# Mutations in an antibody Fv against a Streptomyces DUF1828 protein

The target was a DUF1828 domain-containing protein from Streptomyces.

Target sequence: MPQQAGPASEGRASDADWEAPYYRVRAAGFQVLFLVEPDEAIEEVCNVDAEVHLADGSRWSSTIFTLAEVDRLMRSWEASGEAVSGQCFFCADGLIVRNPGIGSMVRVIAALVASGELDGVFRRIADPE

Starting Fv, numbered sequentially along each chain: VH: EVQLVQSGAEVKKPGESLRISCKGSGYDFTRYYTSWVRQMPGKGLEWMGRIALKDSEANYSPSFQGHVTLSADKSISTAYLQWSSLKASDTAIYYCARTPYEPALYFDSWGQGTLVTVSS VL: DIQMTQSPSSLSASVGDRVTITCRASQSVYGLVNWYQQKPGKAPKLLIYAADKQSSGVPSRFSGRLSGTDFTLTISSLQPEDFATYYCQQTFFDPPTFGQGTKVEIK

This is the structural model for those sequences.
Amino acid sequence: MPQQAGPASEGRASDADWEAPYYRVRAAGFQVLFLVEPDEAIEEVCNVDAEVHLADGSRWSSTIFTLAEVDRLMRSWEASGEAVSGQCFFCADGLIVRNPGIGSMVRVIAALVASGELDGVFRRIADPE
Amino acid sequence: EVQLVQSGAEVKKPGESLRISCKGSGYDFTRYYTSWVRQMPGKGLEWMGRIALKDSEANYSPSFQGHVTLSADKSISTAYLQWSSLKASDTAIYYCARTPYEPALYFDSWGQGTLVTVSS
Amino acid sequence: DIQMTQSPSSLSASVGDRVTITCRASQSVYGLVNWYQQKPGKAPKLLIYAADKQSSGVPSRFSGRLSGTDFTLTISSLQPEDFATYYCQQTFFDPPTFGQGTKVEIK
């Protein structure tokens, strides 16, 4: 079965498809690009780099983690010695969400866009020189 | 200060072509979309499409795709809505509206409307 | 396309009344709903954007609220100039879609 947009019930602007190396979700006023593997189960994604592209041409980035993934990472760092042997988690442009999956992450991103809070959570990507 | 001024009312016959205009002033026209909205007599509002003047990229409602053409002339801050062949069902008021590059895509300023009457 | 269903289709009210208009989206539009006022023979005017944000110059008696897929416009104390038709609009999905309108008339 192709991974192209589902039934027409979602409309054209909500189309999501894989365009290597990104999984792209298109809304009317912005797009979200997720850097995922083509064979990754998108409903289970828990640690992903994301970009939000706004209509004005600005681009914004974050690394999105589930809370469970943060816990898993901190435990693994106890063994490796990273991040003060797992005593902390820090990521300058990180966003922690409760639920895995691209759909859940898009819901969070859409809410941040609607509230005007995107620029307080995502980091602006500099335009090419 | 911000104004969108539309061309005057039109009376046409089915099959004729028509181009109506929307001239923006008091803002940098190239930093906004211009959207077009139809209101049939006694009916509500229908989005027809938008054009980004910066690169003349247009997005159309499926209901109007292939029936109308959106274009713009940035040198005179003007957007256009055009039909190659009008139908009687095109009788309506047509509004242009300024749409900032904001995620909510709201229409913050509107033209006064252009009445188009198509009858034999 | 996303259907935006307004209720009621019309209402009669007196000056000073509290008026609430509801708009329901056929699926989540994530708070990207705008509200417009249109008086007879005039262009629409933006009142509320992104569910609850007031456009510049709009009187404070106009407010918006979101609960799930239900959006409400409230006029806390209706004034003579508020008799008009009100439209909601979702803009998360293309094509943006308007509700069918709610006509507010003098009782």
């Amino acid at each position: 079965m192709p991974q192209q947009a589902g039934p027409a019930s979602e409309g054209r602007a909500s189309d999501a498809d894989w365009e290597a190396p990104y999984y792209r979700v298109r809304a009317a006023g912005f797009q979200v690009l997720f850097l995922v593997e083509p064979d990754e189960a998108i409903e289970e994604v828990c640690n992903v780099d994301a970009e939000v592209h706004l209509a004005d041409g600005s681009r914004w980035s974050s690394t999105i983690f589930t809370l469970a993934e943060v816990d898993r990472l901190m435990r693994s760092w106890e063994a490796s010695g990273e991040a003060v042997s797992g005593q902390c988690f820090f990521c300058a442009d990180g966003l922690i969400v409760r639920n895995p999956g691209i759909g859940s992450m898009v819901r969070v991103i859409a809410a941040l866009v609607a509230s005007g809070e995107l620029d307080g959570v995502f980091r602006r990507i500099a335009d090419p020189e | 200060e911000v104004q969108l001024v539309q061309s005057g009312a039109e009376v046409k016959k089915p099959g004729e072509s028509l181009r109506i205009s929307c001239k923006g002033s008091g803002y940098d026209f190239t930093r906004y979309y211009t959207s077009w909205v139809r209101q049939m007599p006694g009916k509500g509002l229908e989005w027809m499409g938008r054009i980004a003047l910066k690169d003349s990229e247009a997005n159309y409602s499926p209901s109007f795709q292939g029936h109308v053409t959106l274009s713009a002339d940035k040198s005179i801050s003007t957007a256009y809505l055009q039909w190659s062949s009008l139908k009687a069902s095109d009788t309506a008021i047509y509004y242009c509206a300024r749409t900032p590059y904001e995620p909510a895509l709201y229409f913050d300023s509107w033209g006064q409307g252009t009445l188009v009457t198509v009858s034999s | 396309d996303i259907q935006m269903t307004q209720s009621p289709s019309s209402l009669s009210a007196s000056v000073g009344d509290r008026v609430t208009i509801t708009c329901r989206a056929s699926q989540s539009v994530y708070g990207l709903v705008n509200w417009y006022q249109q008086k007879p023979g005039k262009a629409p005017k933006l009142l509320i954007y992104a569910a609850d944000k007031q456009s510049s110059g709009v009187p404070s008696r106009f407010s918006g609220r979101l609960s799930g897929t239900d959006f409400t416009l409230t006029i806390s104390s209706l004034q003579p100039e508020d008799f008009a038709t009100y439209y909601c609009q979702q803009t998360f999905f293309d094509p943006p879609t308007f509700g069918q309108g709610t006509k507010v008339e003098i009782k």

All structures were predicted by computation, and all outcomes were calculated from their interfaces rather than measured.

## Phenylalanine for heavy Tyr33, lysine for heavy Glu102

The first variant had phenylalanine in place of heavy Tyr33, which grazed target Ala55, and lysine in place of heavy Glu102, which had no consistent contact. It ranked lower than the starting design, which remained the reference. No reliable pose emerged, and the two effects could not be separated.

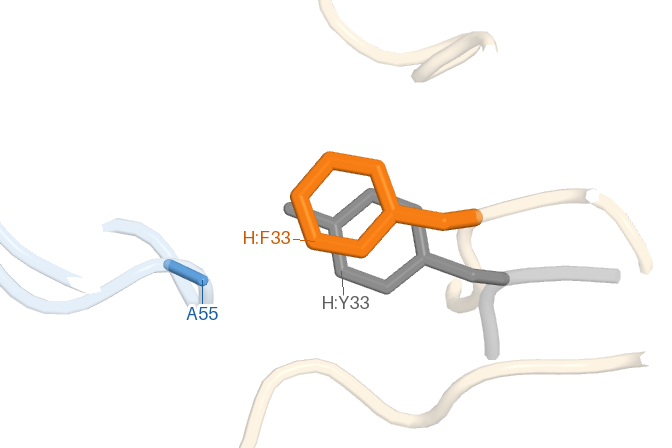
Heavy Tyr33 (gray) and its phenylalanine replacement (orange) are shown with target Ala55 (blue). Here and below, any dashes link polar atoms that lie close in one sampled model; the text counts only contacts that most of the models share.

## Leucine for light Asp94

Light Asp94 rested against target Ala28. With leucine in its place, the modelled interaction got stronger, and this variant became the reference. Leucine kept the contact, probably suiting alanine's methyl group better than a carboxylate did.

The pose also shifted. Heavy Ala104 met target Gly29, heavy Leu105 moved from target Ala28 and Gly29 to Ala114, and light Tyr30 left target Ala110. Heavy Glu102 approached the similarly charged target Asp56.

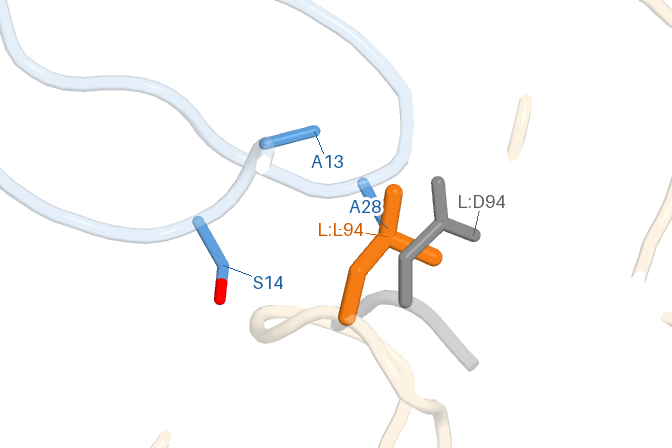
Leucine in place of light Asp94 is shown with target Ala13, Ser14 and Ala28.

## Lysine for heavy Glu102

Lysine was tried alone in place of heavy Glu102, now near target Asp56. The variant was predicted to bind far worse. Although reversing the charge might have relieved repulsion, there was no dependable pose, and the contacts left the loss unexplained.

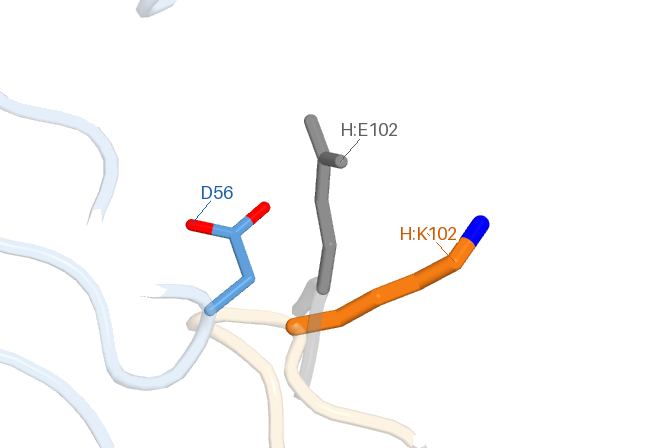
Lysine in place of heavy Glu102 is shown with target Asp56.

## Leucine for light Phe93

Leucine went in place of light Phe93, which only brushed target Ala28. This came out far behind in the prediction, without a settled pose. So slight a contact could hardly explain the drop; the ring may have helped shape its loop.

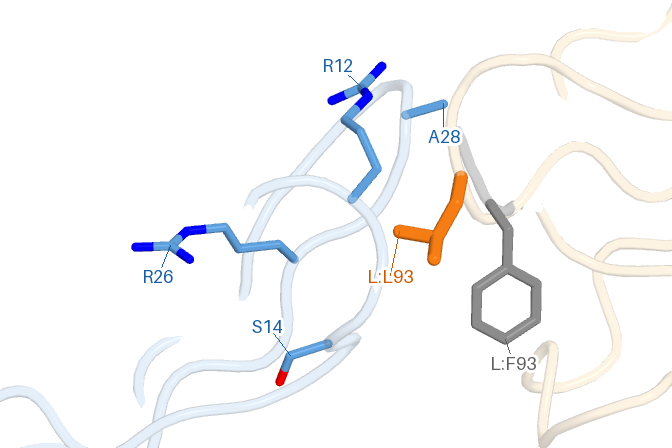
Leucine in place of light Phe93 appears with target Arg12, Ser14, Arg26 and Ala28.

## Threonine for heavy Pro103

Heavy Pro103 lay against Val113 in a target helix. Threonine in its place was predicted to boost binding and joined light Leu94 in the reference. Threonine only skimmed target Val113 and Ala114, while light Phe93 gained contact with target Ala13. Removing proline's backbone constraint may have let the Fv settle more comfortably.

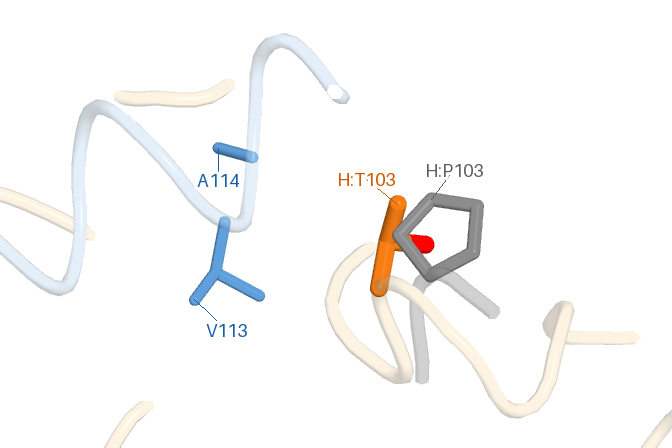
Threonine in place of heavy Pro103 appears with target Val113 and Ala114.

## Phenylalanine for heavy Arg50, glutamate for light Phe92

This variant carried phenylalanine in place of heavy Arg50 and glutamate in place of light Phe92. Both original residues hydrogen-bonded to the backbone of target Ala28, Phe92 through its own backbone; Phe92 also lay against target Ala27 and Val106. The pair ranked far lower and could not be placed reliably. Losing arginine's bond or burying a charge among nonpolar residues could each have contributed.

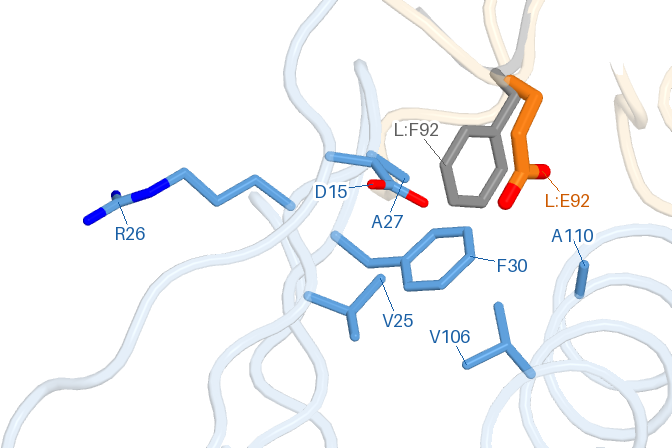
Glutamate in place of light Phe92 is overlaid on the earlier pose, near target Ala27, Phe30 and Val106.

## Alanine for heavy Tyr101

Heavy Tyr101 covered target Ala55 and Asp56. With alanine in its place, the modelled interaction got weaker. Alanine scarcely reached target Ala55, and heavy Ala104 lost target Gly29. New packing of heavy Thr103 on target Val113 and light Phe92 on target Val25 apparently did not make up for the ring.

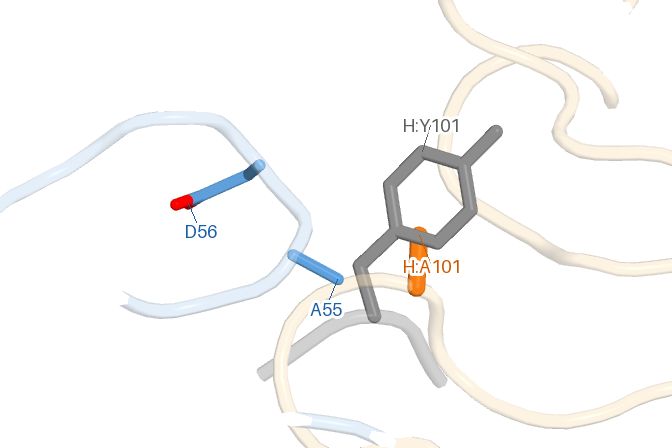
Alanine in place of heavy Tyr101 is shown with target Ala55 and Asp56.

## Leucine for heavy Glu102

Leucine was put in place of heavy Glu102, which now lightly touched target Leu54 and Val113. Predicted binding diminished. Leucine lay against target Asp56, plausibly a poor partner for a hydrocarbon side chain, and light Phe93 lost target Ala13.

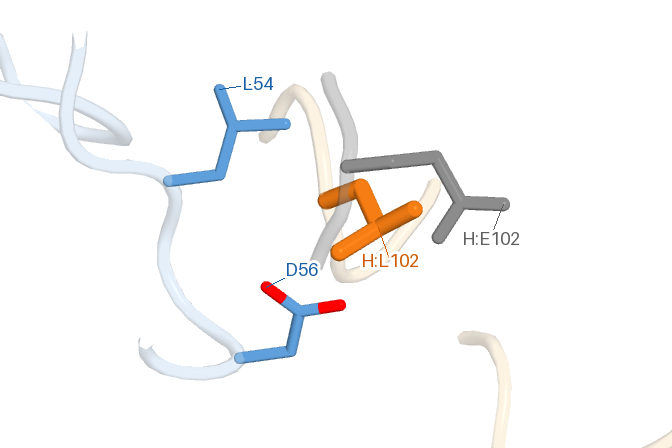
Leucine in place of heavy Glu102 is shown with target Leu54 and Asp56.

## Alanine for heavy Tyr101, tyrosine for light Phe93

Alanine in place of heavy Tyr101, over target Ala55 and Asp56, was combined with tyrosine in place of light Phe93, against target Ala13 and Asp15. The variant ranked lower. Alanine kept only faint contacts and tyrosine packed only against target Asp15, although heavy Glu102 gained target Asp56. As alanine alone had also ranked lower, tyrosine's effect remained unclear.

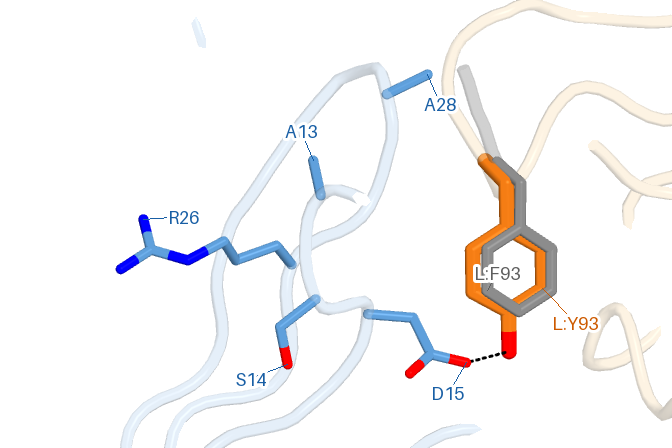
Tyrosine in place of light Phe93 appears with target Ala13, Ser14 and Asp15.

## Valine for light Tyr30, isoleucine for light Thr91

Valine went in place of light Tyr30, which hydrogen-bonded to target Asp15 and lay along the target helix at Gly103, Val106 and Arg107. Isoleucine went in place of light Thr91, which grazed target Ala28. The result was predicted to bind far worse, and its pose was uncertain. Valine lacks tyrosine's reach and hydroxyl, a plausible cause, but neither mutation was tested alone.

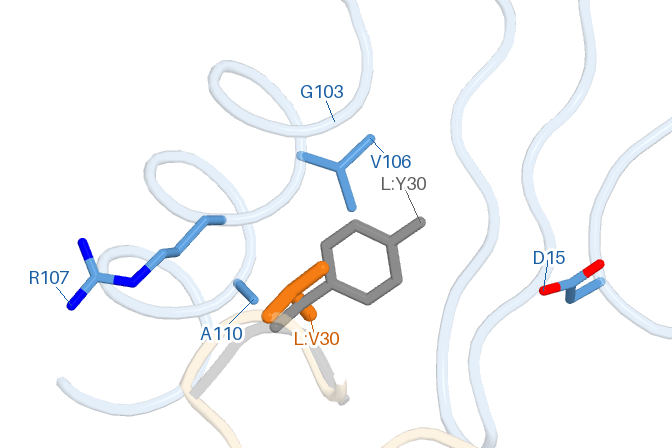
Valine in place of light Tyr30 appears with target Asp15, Gly103, Val106 and Arg107.

## Arginine for heavy Lys54

Heavy Lys54 hydrogen-bonded to the backbone of target Ala55 and Asp56. Arginine in its place ranked about level and was not retained. It only brushed target Asp56, suggesting that lysine's bonds added little.

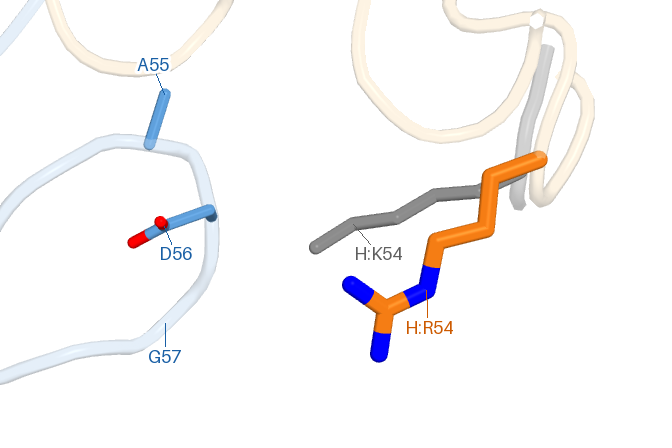
Arginine in place of heavy Lys54 is shown with target Ala55, Asp56 and Gly57.

## Tyrosine for light Phe92

Tyrosine was tried in place of light Phe92, which contacted target Ala27 and Val106 and shared a backbone hydrogen bond with Ala28. The modelled interaction became much weaker, leaving no trustworthy pose. The added hydroxyl may have lacked room or a bonding partner in this largely nonpolar site.

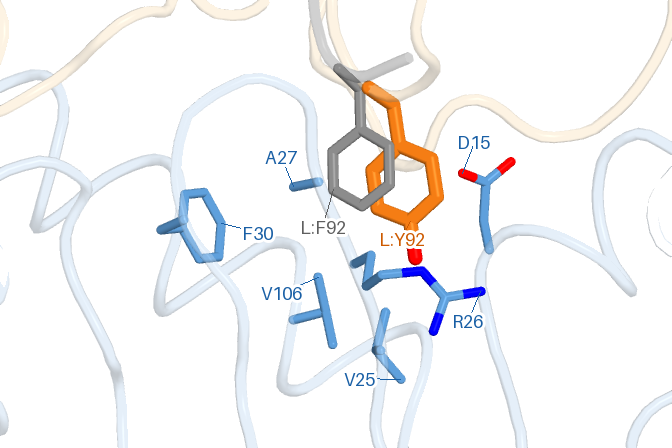
Tyrosine in place of light Phe92 is shown with target Asp15, Ala27, Phe30 and Val106.

## Phenylalanine for heavy Tyr101, tyrosine for light Phe92

Phenylalanine in place of heavy Tyr101, over target Ala55 and Asp56, accompanied tyrosine in place of light Phe92, beside target Ala27, Ala28 and Val106. The pair fell far behind in the prediction and had no reliable pose. The light mutation alone had done likewise, so the heavy one could not be judged.

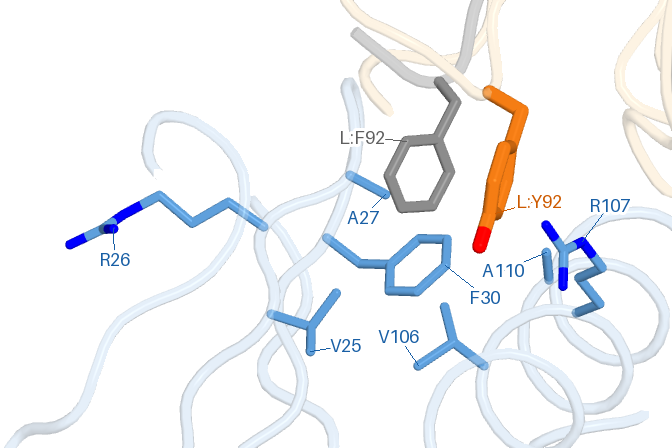
Tyrosine in place of light Phe92 appears with target Val25, Ala27, Phe30 and Val106.

## Phenylalanine for light Tyr49

Light Tyr49, a framework residue, just reached target Ala114. Phenylalanine in its place left predicted binding essentially unchanged, and the reference stood. The new ring packed against target Ala114 while heavy Leu105 lost target Val113, perhaps an even trade.

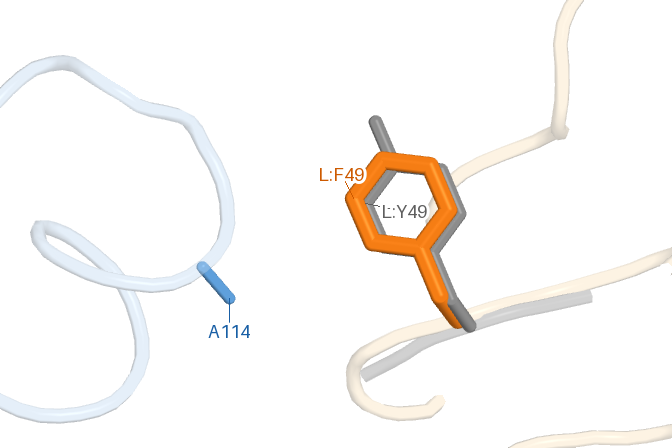
Phenylalanine in place of light Tyr49 is shown with target Ala114.

## Lysine for heavy Glu102, isoleucine for heavy Tyr106

Lysine went in place of heavy Glu102, which skimmed target Leu54 and Val113, and isoleucine in place of heavy Tyr106, which grazed target Ala114. This variant came out ahead in the prediction and became the reference.

Lysine lightly touched target Leu54, Asp56 and Val113, and isoleucine packed against target Ala114. Heavy Leu105 moved from target Val113 and Ala114 to Ala28, and light Gln27 gained target Ala13. Because both earlier lysine variants had ranked lower, its effect may have depended on neighbouring heavy Thr103 or Ile106. Isoleucine was never tested alone, so neither mutation could take the credit.

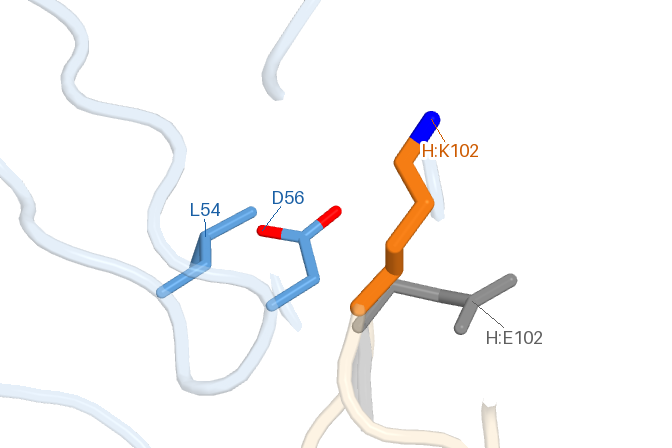
Lysine in place of heavy Glu102 appears with target Leu54 and Asp56.

## Asparagine for heavy Leu105

Asparagine was put in place of heavy Leu105, which rested on target Ala28. The ranking hardly moved, and leucine was kept. Asparagine only brushed target Ala28 and Gly29, suggesting that nonpolar packing here was dispensable.

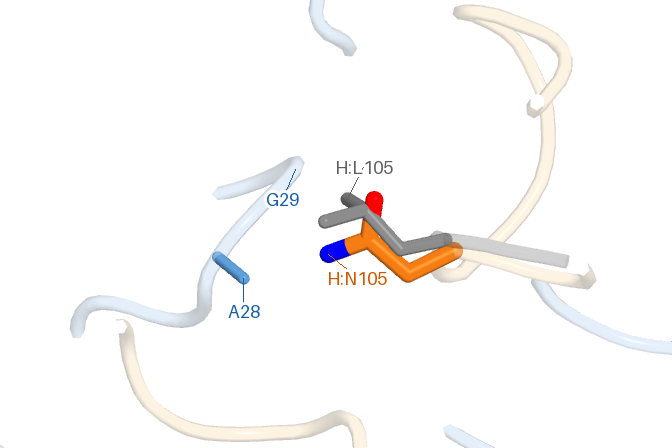
Asparagine in place of heavy Leu105 appears with target Ala28 and Gly29.

## The final design and what the predictions favored

The best design carried light Leu94 and heavy Thr103, Lys102 and Ile106. It ranked far higher than the start, and its interface was predicted with moderate confidence.

Final sequence: VH: EVQLVQSGAEVKKPGESLRISCKGSGYDFTRYYTSWVRQMPGKGLEWMGRIALKDSEANYSPSFQGHVTLSADKSISTAYLQWSSLKASDTAIYYCARTPYKTALIFDSWGQGTLVTVSS VL: DIQMTQSPSSLSASVGDRVTITCRASQSVYGLVNWYQQKPGKAPKLLIYAADKQSSGVPSRFSGRLSGTDFTLTISSLQPEDFATYYCQQTFFLPPTFGQGTKVEIK

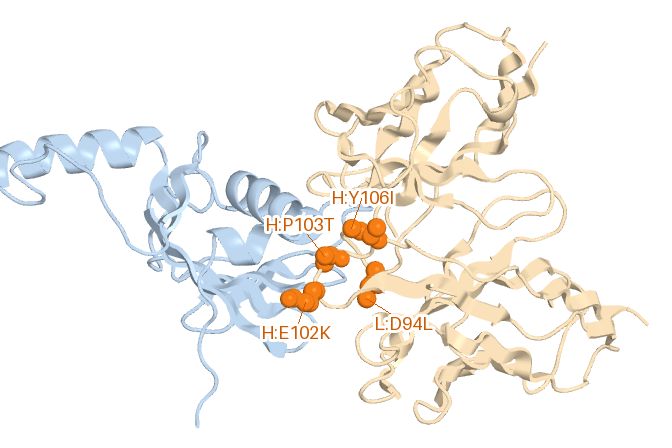
The final complex is shown with the target pale blue, the binder pale orange and the mutated side chains as orange spheres.

The predictions favored light-chain aromatic rings: Phe92 against target Arg26, Ala27 and Val106, Phe93 against target Ala13 and Asp15, and probably Tyr30 between target Asp15 and the helix. Beside target Ala28, they preferred nonpolar leucine to aspartate at light position 94, while heavy Arg50 and light Phe92 hydrogen-bonded to that alanine's backbone.

On the heavy chain, they favored a large side chain, Tyr101, over target Ala55 and Asp56. Near target Val113 and Ala114, they preferred threonine to proline at heavy position 103, along with the Lys102 and Ile106 pair. Heavy positions 54 and 105 and light position 49 each tolerated the one substitution tried.

The predictions argued against a hydroxyl on light Phe92, and probably a charge there, and against removing the rings of light Phe93 or heavy Tyr101. They also disfavored leucine or lysine as a lone mutation at heavy position 102, where an opposite charge near target Asp56 was not enough by itself.